Designing a minibinder for a TfoX/Sxy family protein

The target was the TfoX/Sxy family DNA transformation protein from Oceanirhabdus seepicola.

Target sequence: MNNLSKVVNIGKSLEEKLNKVGINSYEELKYLGTNEVIIRLKNEGLEPCLNMSYAIEGAIKGVRWHGLSEGEKKRVREIFERVSQ

Starting binder sequence: SRRRRFRELHRQFDQALRQGQPPQVLRQLAEALVEVAEDPEIRELFDERFGDYDDFAEQAREIA

A model of the two together, with the target as the first chain:
Amino acid sequence: MNNLSKVVNIGKSLEEKLNKVGINSYEELKYLGTNEVIIRLKNEGLEPCLNMSYAIEGAIKGVRWHGLSEGEKKRVREIFERVSQ
Amino acid sequence: SRRRRFRELHRQFDQALRQGQPPQVLRQLAEALVEVAEDPEIRELFDERFGDYDDFAEQAREIA
């Protein structure tokens, strides 16, 4: 799937950010995983917040960001905090 | 100012996410963010930190 804005949690704005960091398909997004995606966004100066990080994890899993489990949210928070140091 | 209000709401929402606050609290903060980001200048700030305004607004109404 090459139109990321059709993926759950991803609209045009987030799609543009992902395209800017070299991610142009859902297959690429899933292959890279949330940790690598957040690193790329931060290195590009696109300053993701925690909610955007949940959106990315949910998109990979096919789950709305507010529907992530508490364990999943905890894992994303740990990734986000580590990358934001 | 509207920028100050956005930054405060963003901080409160981020903290509520980190703390696992009840869905009703998350919804109230998310809807407040949606409302303040109706302003085009604030929308630009929102889009820097959040994924997609329309998606966020839709999901905010469905929390709780």

Every structure and every effect on binding described here was predicted by computer, and none was measured.

The first trial took the starting design as its template and made Glu48→Gln + Phe56→Tyr. Against the target, this variant was predicted to perform far worse. The binder's Glu48, in helix 3, had only brushed the target, while Phe56, in helix 4, had rested against the target's Asn51 and Trp65. The variant could not be placed reliably. An added hydroxyl may fit poorly there, but the changes came together, and we kept the template.

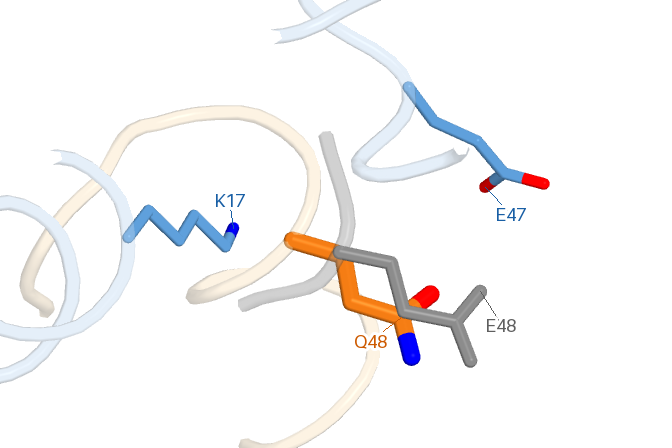
Glu48→Gln near the target's Lys17 and Glu47, with the old side chain gray, the new one orange and target residues blue. Throughout, dashed lines are the polar contacts of just the one model drawn; some don't hold up in repeat predictions, and the text doesn't count them.

Next came His10→Phe + Arg49→Glu, and the predicted grip on the target tightened. In helix 1, histidine had grazed the target's Cys49, whereas phenylalanine settled against it. In helix 3, position 49 gave up hydrogen bonds to the backbone of the target's Glu47 and Cys49. A nonpolar ring suits a cysteine neighbor, so Phe10 was the likelier source of the gain. Both changes entered the template.

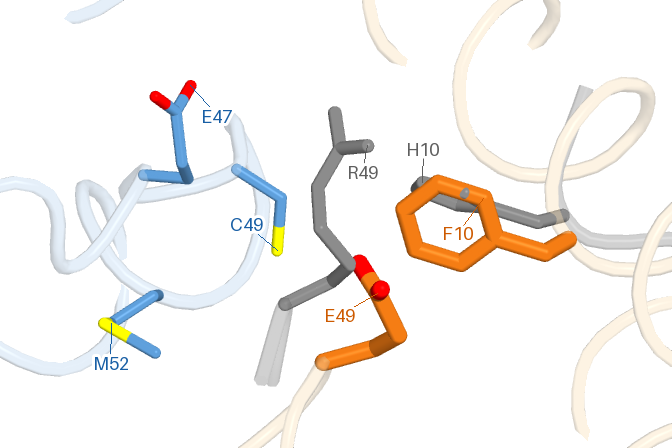
Arg49→Glu + His10→Phe with the target's Glu47, Cys49 and Met52.

As far as binding goes, Asp14→His, the third trial, was predicted to be severely detrimental. The aspartate, in helix 1, had made only glancing contact with the target's Leu50, and with histidine no trustworthy complex emerged. So faint a contact does not explain so large a loss. Asp14 stayed.

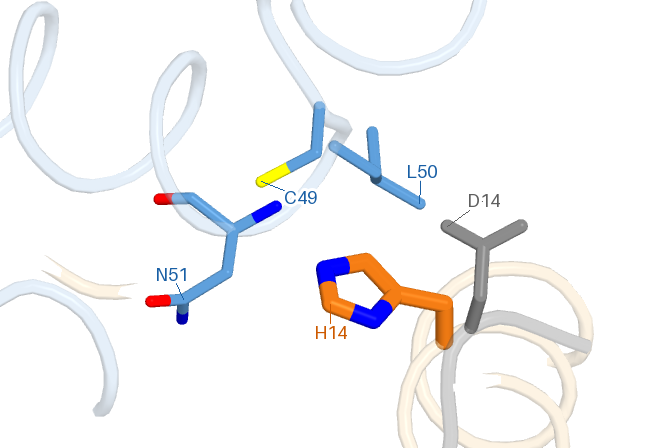
Asp14→His beside the target's Cys49, Leu50 and Asn51.

In the presence of Arg18→Lys + Phe56→Ser + Glu62→Met, modelled binding appeared greatly diminished. The binder's Arg18 had leaned on the target's Phe80, Phe56 had lain against its Trp65, and Glu62 had formed a salt bridge with its Arg64. Serine has no ring and methionine no charge, so helix 4 may have lost both holds. The variant had no dependable placement, and we set it aside.

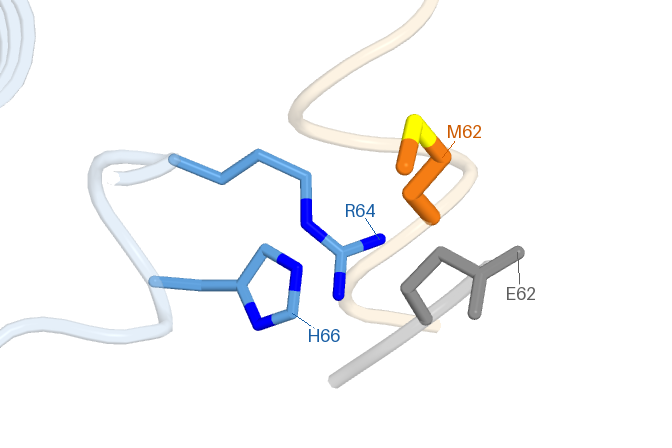
Glu62→Met near the target's Arg64 and His66, with the variant laid onto the template's pose.

Upon Gln59→His, the complex was predicted to form much less readily. From helix 4, the glutamine had hydrogen-bonded to the target's Asn9 and Trp65 while nestling among Arg64, Trp65 and His66. Histidine engaged only Arg64, and new contacts elsewhere did not compensate. This was a lone change, and it suggests that the site needs the reach of a flexible amide that can both donate and accept hydrogen bonds. Gln59 remained.

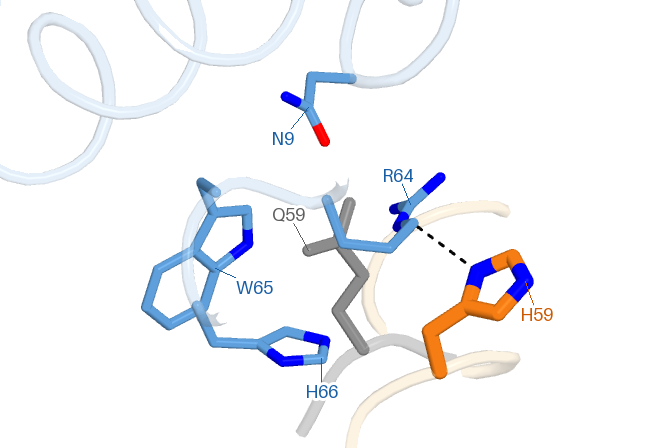
Gln59→His among the target's Asn9, Arg64, Trp65 and His66.

What Phe10→His + Asp52→Asn + Asp54→Glu did, basically, was reduce predicted binding sharply. The binder's Asp52, in the loop before helix 4, had hydrogen-bonded to the target's backbone from Gly11 through Leu14, at the start of a helix. Exposed backbone NH groups in such places favor a carboxylate, and asparagine lost those bonds. Position 10 also eased off the target's Cys49, while position 54 had no lasting contact either way. The template stood.

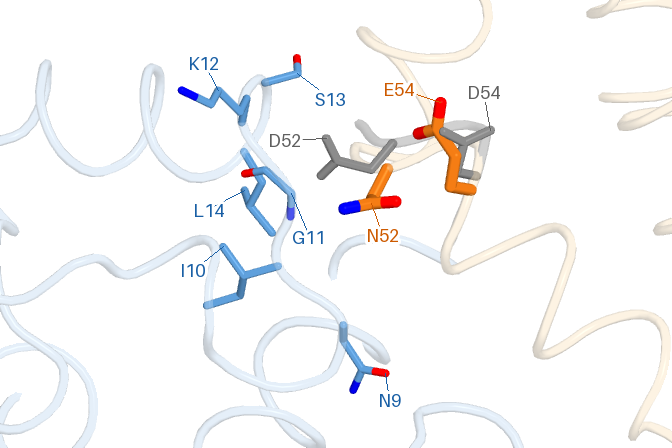
Asp52→Asn + Asp54→Glu with the target's stretch from Asn9 to Leu14.

The seventh trial, Gly51→Asn + Asp55→Trp + Phe56→Tyr, was computed to perform far worse than the template. The binder's loop residue Gly51 had skimmed the target's Ser13, Leu14 and Met52, while Asp55 had sat against its Asn9 and Phe56 against its Trp65. No convincing arrangement was found for the variant, so the cause was unclear, though Tyr56 had now featured in two large losses. Nothing was carried forward.

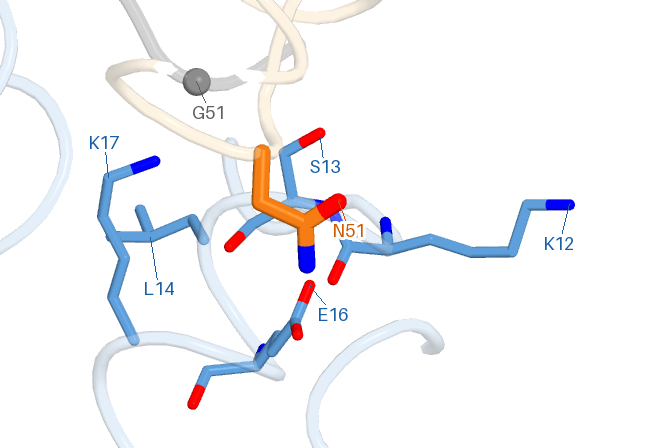
Gly51→Asn near the target's Ser13, Leu14 and Lys17, with the variant superimposed on the template's pose.

With Gly20→Asp, the modelled grip tightened. In the loop after helix 1, glycine had scarcely reached the target's Arg77. Aspartate lay against that arginine and made a salt bridge with it. It also came near the target's negatively charged Glu70, but the attraction apparently outweighed the repulsion. Asp20 joined the template.

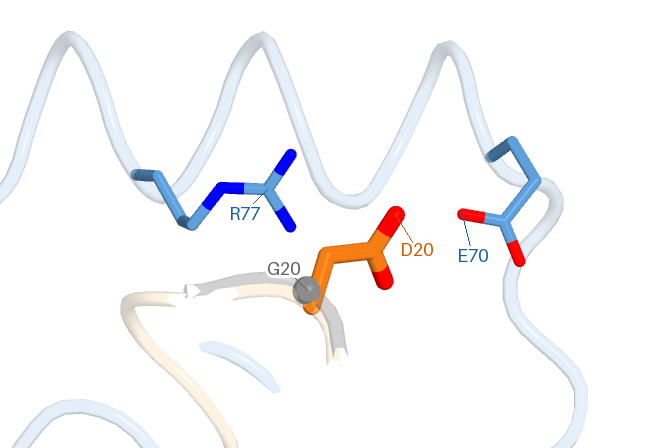
Gly20→Asp with the target's Glu70 and Arg77.

For binding, Asp20→Tyr + Phe56→Thr was predicted to be highly detrimental. Tyrosine removed the charge that had paired with the target's Arg77, and threonine removed the ring beside its Trp65. Either could have mattered, and the variant's position on the target was too uncertain to say more. We kept the template.

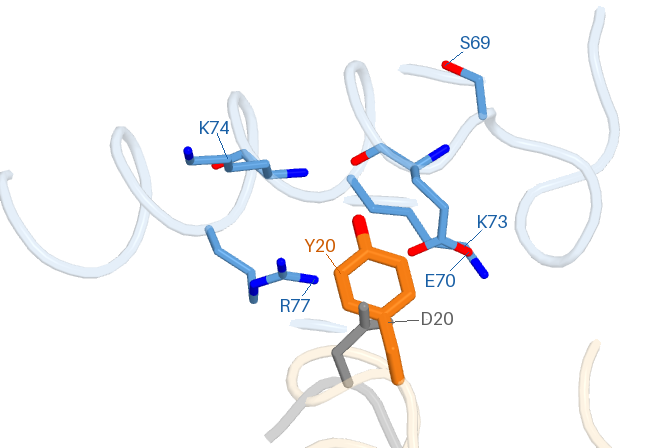
Asp20→Tyr near the target's Glu70, Lys73, Lys74 and Arg77, with the variant overlaid on the template's pose.

In the presence of Leu17→Gln + Arg18→Met + Asp47→Glu, predicted binding appeared enhanced. In helix 1, Gln17 kept leucine's contacts with the target's Leu50, Asn51 and Tyr54 and added a hydrogen bond to Asn51. Where arginine had rested on the target's Phe80, Met18 also spread over Leu50, Arg77 and Glu81, as a flexible nonpolar chain can. In helix 3, position 47 lost its backbone hydrogen bond to the target's Lys17, and the binder's Asp52 shed some bonds too. The helix 1 gains plausibly outweighed these losses, and all three changes went into the template.

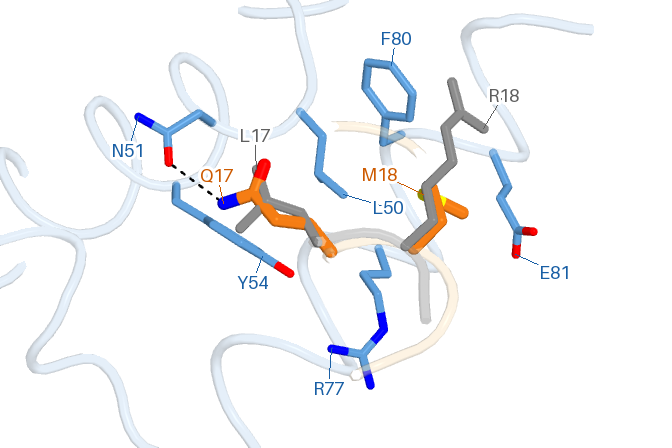
Leu17→Gln + Arg18→Met with the target's Leu50, Asn51, Tyr54, Arg77, Phe80 and Glu81.

Upon Phe13→Leu + Phe56→Leu + Glu58→Tyr, the complex was expected to form far less readily. The binder's Phe13 had pressed against the target's Asn51, Phe56 against its Trp65, and Glu58 had paired with its Arg64. The variant lacked a credible binding position. Leucine is nonpolar but may not substitute for a flat ring, and the lost charge could equally have been responsible. The template was unchanged.

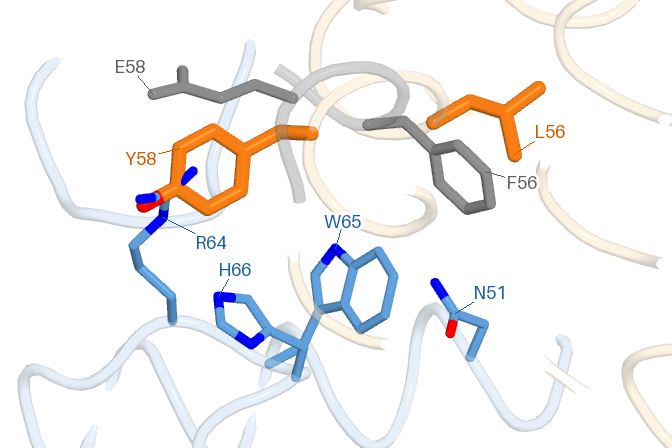
Glu58→Tyr + Phe56→Leu near the target's Asn51, Arg64, Trp65 and His66, with the variant set onto the template's pose.

What Asp14→Asn + Asp55→Gln + Gln59→Leu did was cut predicted binding drastically. Both binder aspartates had been marginal contacts, but Gln59 had hydrogen-bonded to the target's Asn9, Trp65 and His66. A leucine side chain cannot do that, which makes it the natural suspect, although no reliable complex was available to confirm it. We discarded the variant.

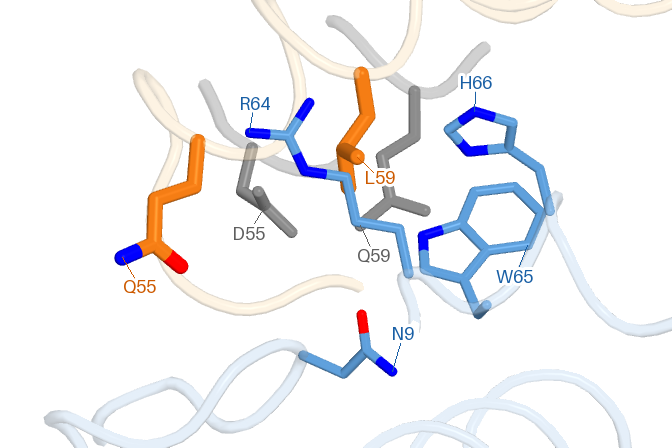
Gln59→Leu + Asp55→Gln with the target's Asn9, Arg64, Trp65 and His66.

The thirteenth trial, Asp14→His + Glu49→Arg + Gly51→Glu, was predicted to outperform the template. Where glycine had hardly met the target, Glu51 hydrogen-bonded to the target's Asn51 and Trp65 and rested on Ala55, its carboxylate suiting those hydrogen-bond donors. The restored Arg49 recovered its bonds to the backbone of the target's Glu47 and Cys49. His14 reached the target's Phe80, while the binder's Met18 withdrew from it and Gln17 lost some packing. Notice that Asp14→His had been very costly on its own earlier, so its effect seems to depend on its surroundings. This became the template.

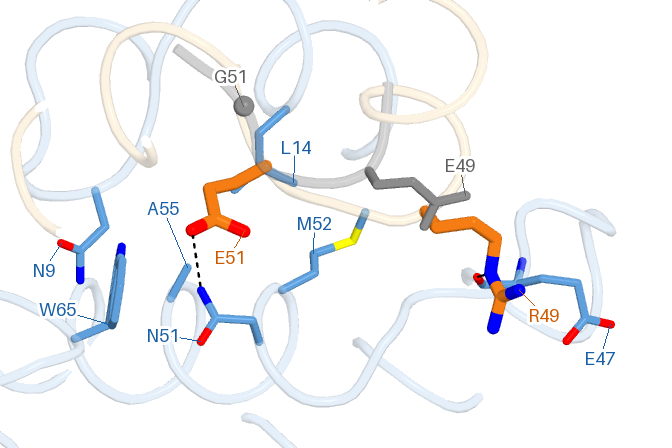
Gly51→Glu + Glu49→Arg with the target's Glu47, Asn51, Met52, Ala55 and Trp65.

With Met18→Lys + Asp52→His, the computed grip loosened greatly. Lysine only grazed the target's Leu50, Arg77 and Glu81, where methionine had fitted closely, and its charge may be unwelcome beside that arginine. His52 still touched the target's Gly11 but, like asparagine before it, lost the backbone hydrogen bonds from Gly11 through Leu14. Neither change was kept.

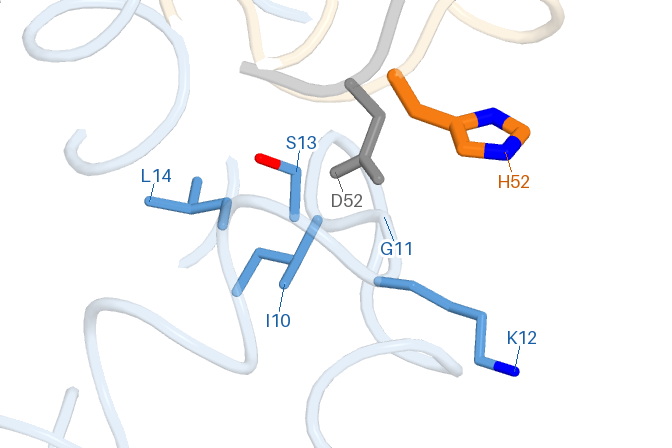
Asp52→His alongside the target's Ile10 through Leu14.

As far as predicted binding goes, Met18→Leu + Glu48→Gln was about neutral. Leucine kept close contact only with the target's Glu81, and position 48 stayed peripheral with either side chain. Methionine's wider coverage therefore seemed dispensable here. The result also suggested that Tyr56, more than Gln48, lay behind the first trial's loss, although the template had since changed. We retained Met18 and Glu48.

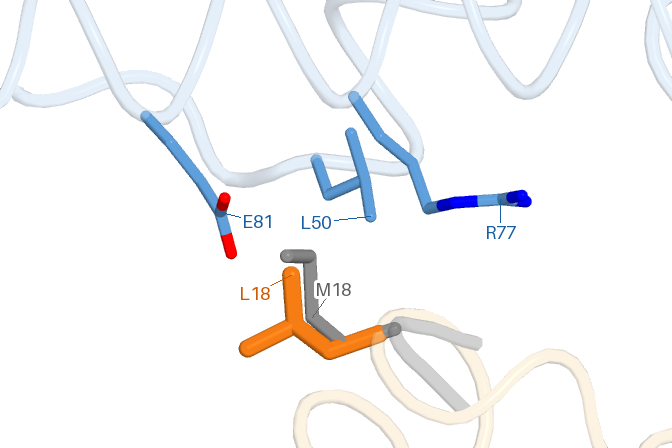
Met18→Leu with the target's Leu50, Arg77 and Glu81.

In the presence of Met18→Thr + Gln59→Leu + Glu62→Asp, modelled binding appeared much diminished, and the variant found no secure placement. The binder's Glu62 had engaged the target's Arg64 and His66, which a shorter aspartate might not reach, and threonine offered less surface than Met18. Yet losing the Gln59 amide, and its bonds around the target's Trp65, may have been enough. The template stayed.

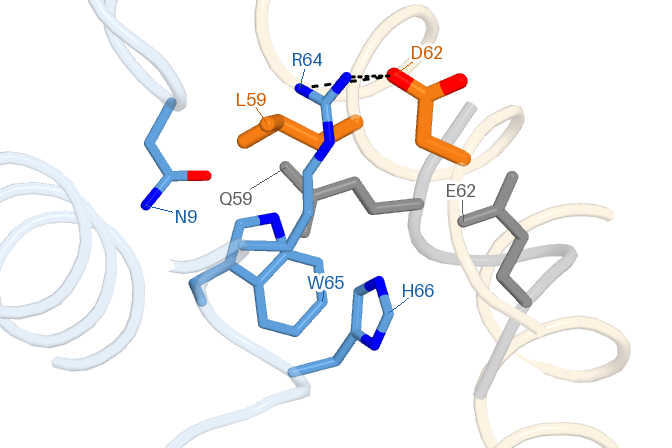
Gln59→Leu + Glu62→Asp with the target's Asn9, Arg64, Trp65 and His66.

Upon Arg49→Ile + Glu51→Tyr + Glu62→Arg, the complex was predicted to form less readily. Ile49 lost the bonds to the backbone of the target's Glu47 and Cys49. Tyr51 still hydrogen-bonded to the target's Trp65 and lay against it, but let go of Asn51 and Ala55. Arg62 replaced a salt bridge with a positive charge beside the target's Arg64. Each could have contributed, and none was adopted.

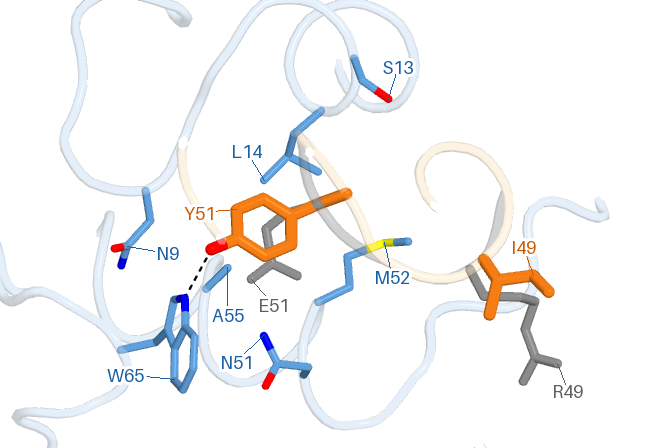
Glu51→Tyr + Arg49→Ile with the target's Asn51, Met52, Ala55 and Trp65.

The best design overall was thus the one from the thirteenth trial. It carried His10→Phe + Asp14→His + Leu17→Gln + Arg18→Met + Gly20→Asp + Asp47→Glu + Gly51→Glu, with position 49 back at arginine. It was predicted to bind far better than the starting design, with a confidently modelled interface.

Final binder sequence: SRRRRFRELFRQFHQAQMQDQPPQVLRQLAEALVEVAEDPEIRELFEERFEDYDDFAEQAREIA

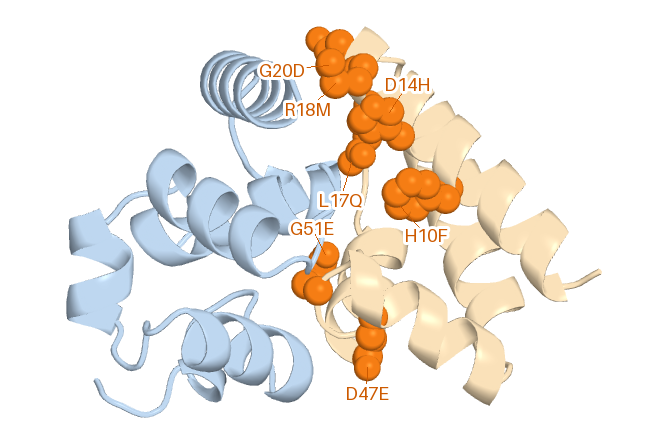
The whole final complex, with the target pale blue, the binder pale orange and side chains that differ from the start as orange spheres.

So what does this target want? The predictions favor a binder with glutamine at 59, bonding to the target's Asn9, Trp65 and His66, and aspartate at 52, bonding to its backbone from Gly11 through Leu14. They favor phenylalanine at 56 against the target's Asn51 and Trp65, with the binder's Glu51 hydrogen-bonding to the same pair, and glutamates at 58 and 62 facing the target's Arg64. The binder's Arg49 held the target's backbone at Glu47 and Cys49, although one improvement came without it.

Along helix 1, the predictions favor phenylalanines at 10 and 13 against the target's Cys49 and Asn51, glutamine at 17 bonding to that asparagine, and methionine or leucine at 18. Histidine at 14 was tolerated only alongside other changes. Aspartate at 20 helped when introduced, though its salt bridge to the target's Arg77 was absent from the final model.

The predictions argue against lysine at 18, a positive charge facing the target's Arg64, and replacing the binder's Asp52, Phe56 or Gln59. Every variant that replaced one of those three was predicted to bind far worse, though only Gln59 was ever changed alone.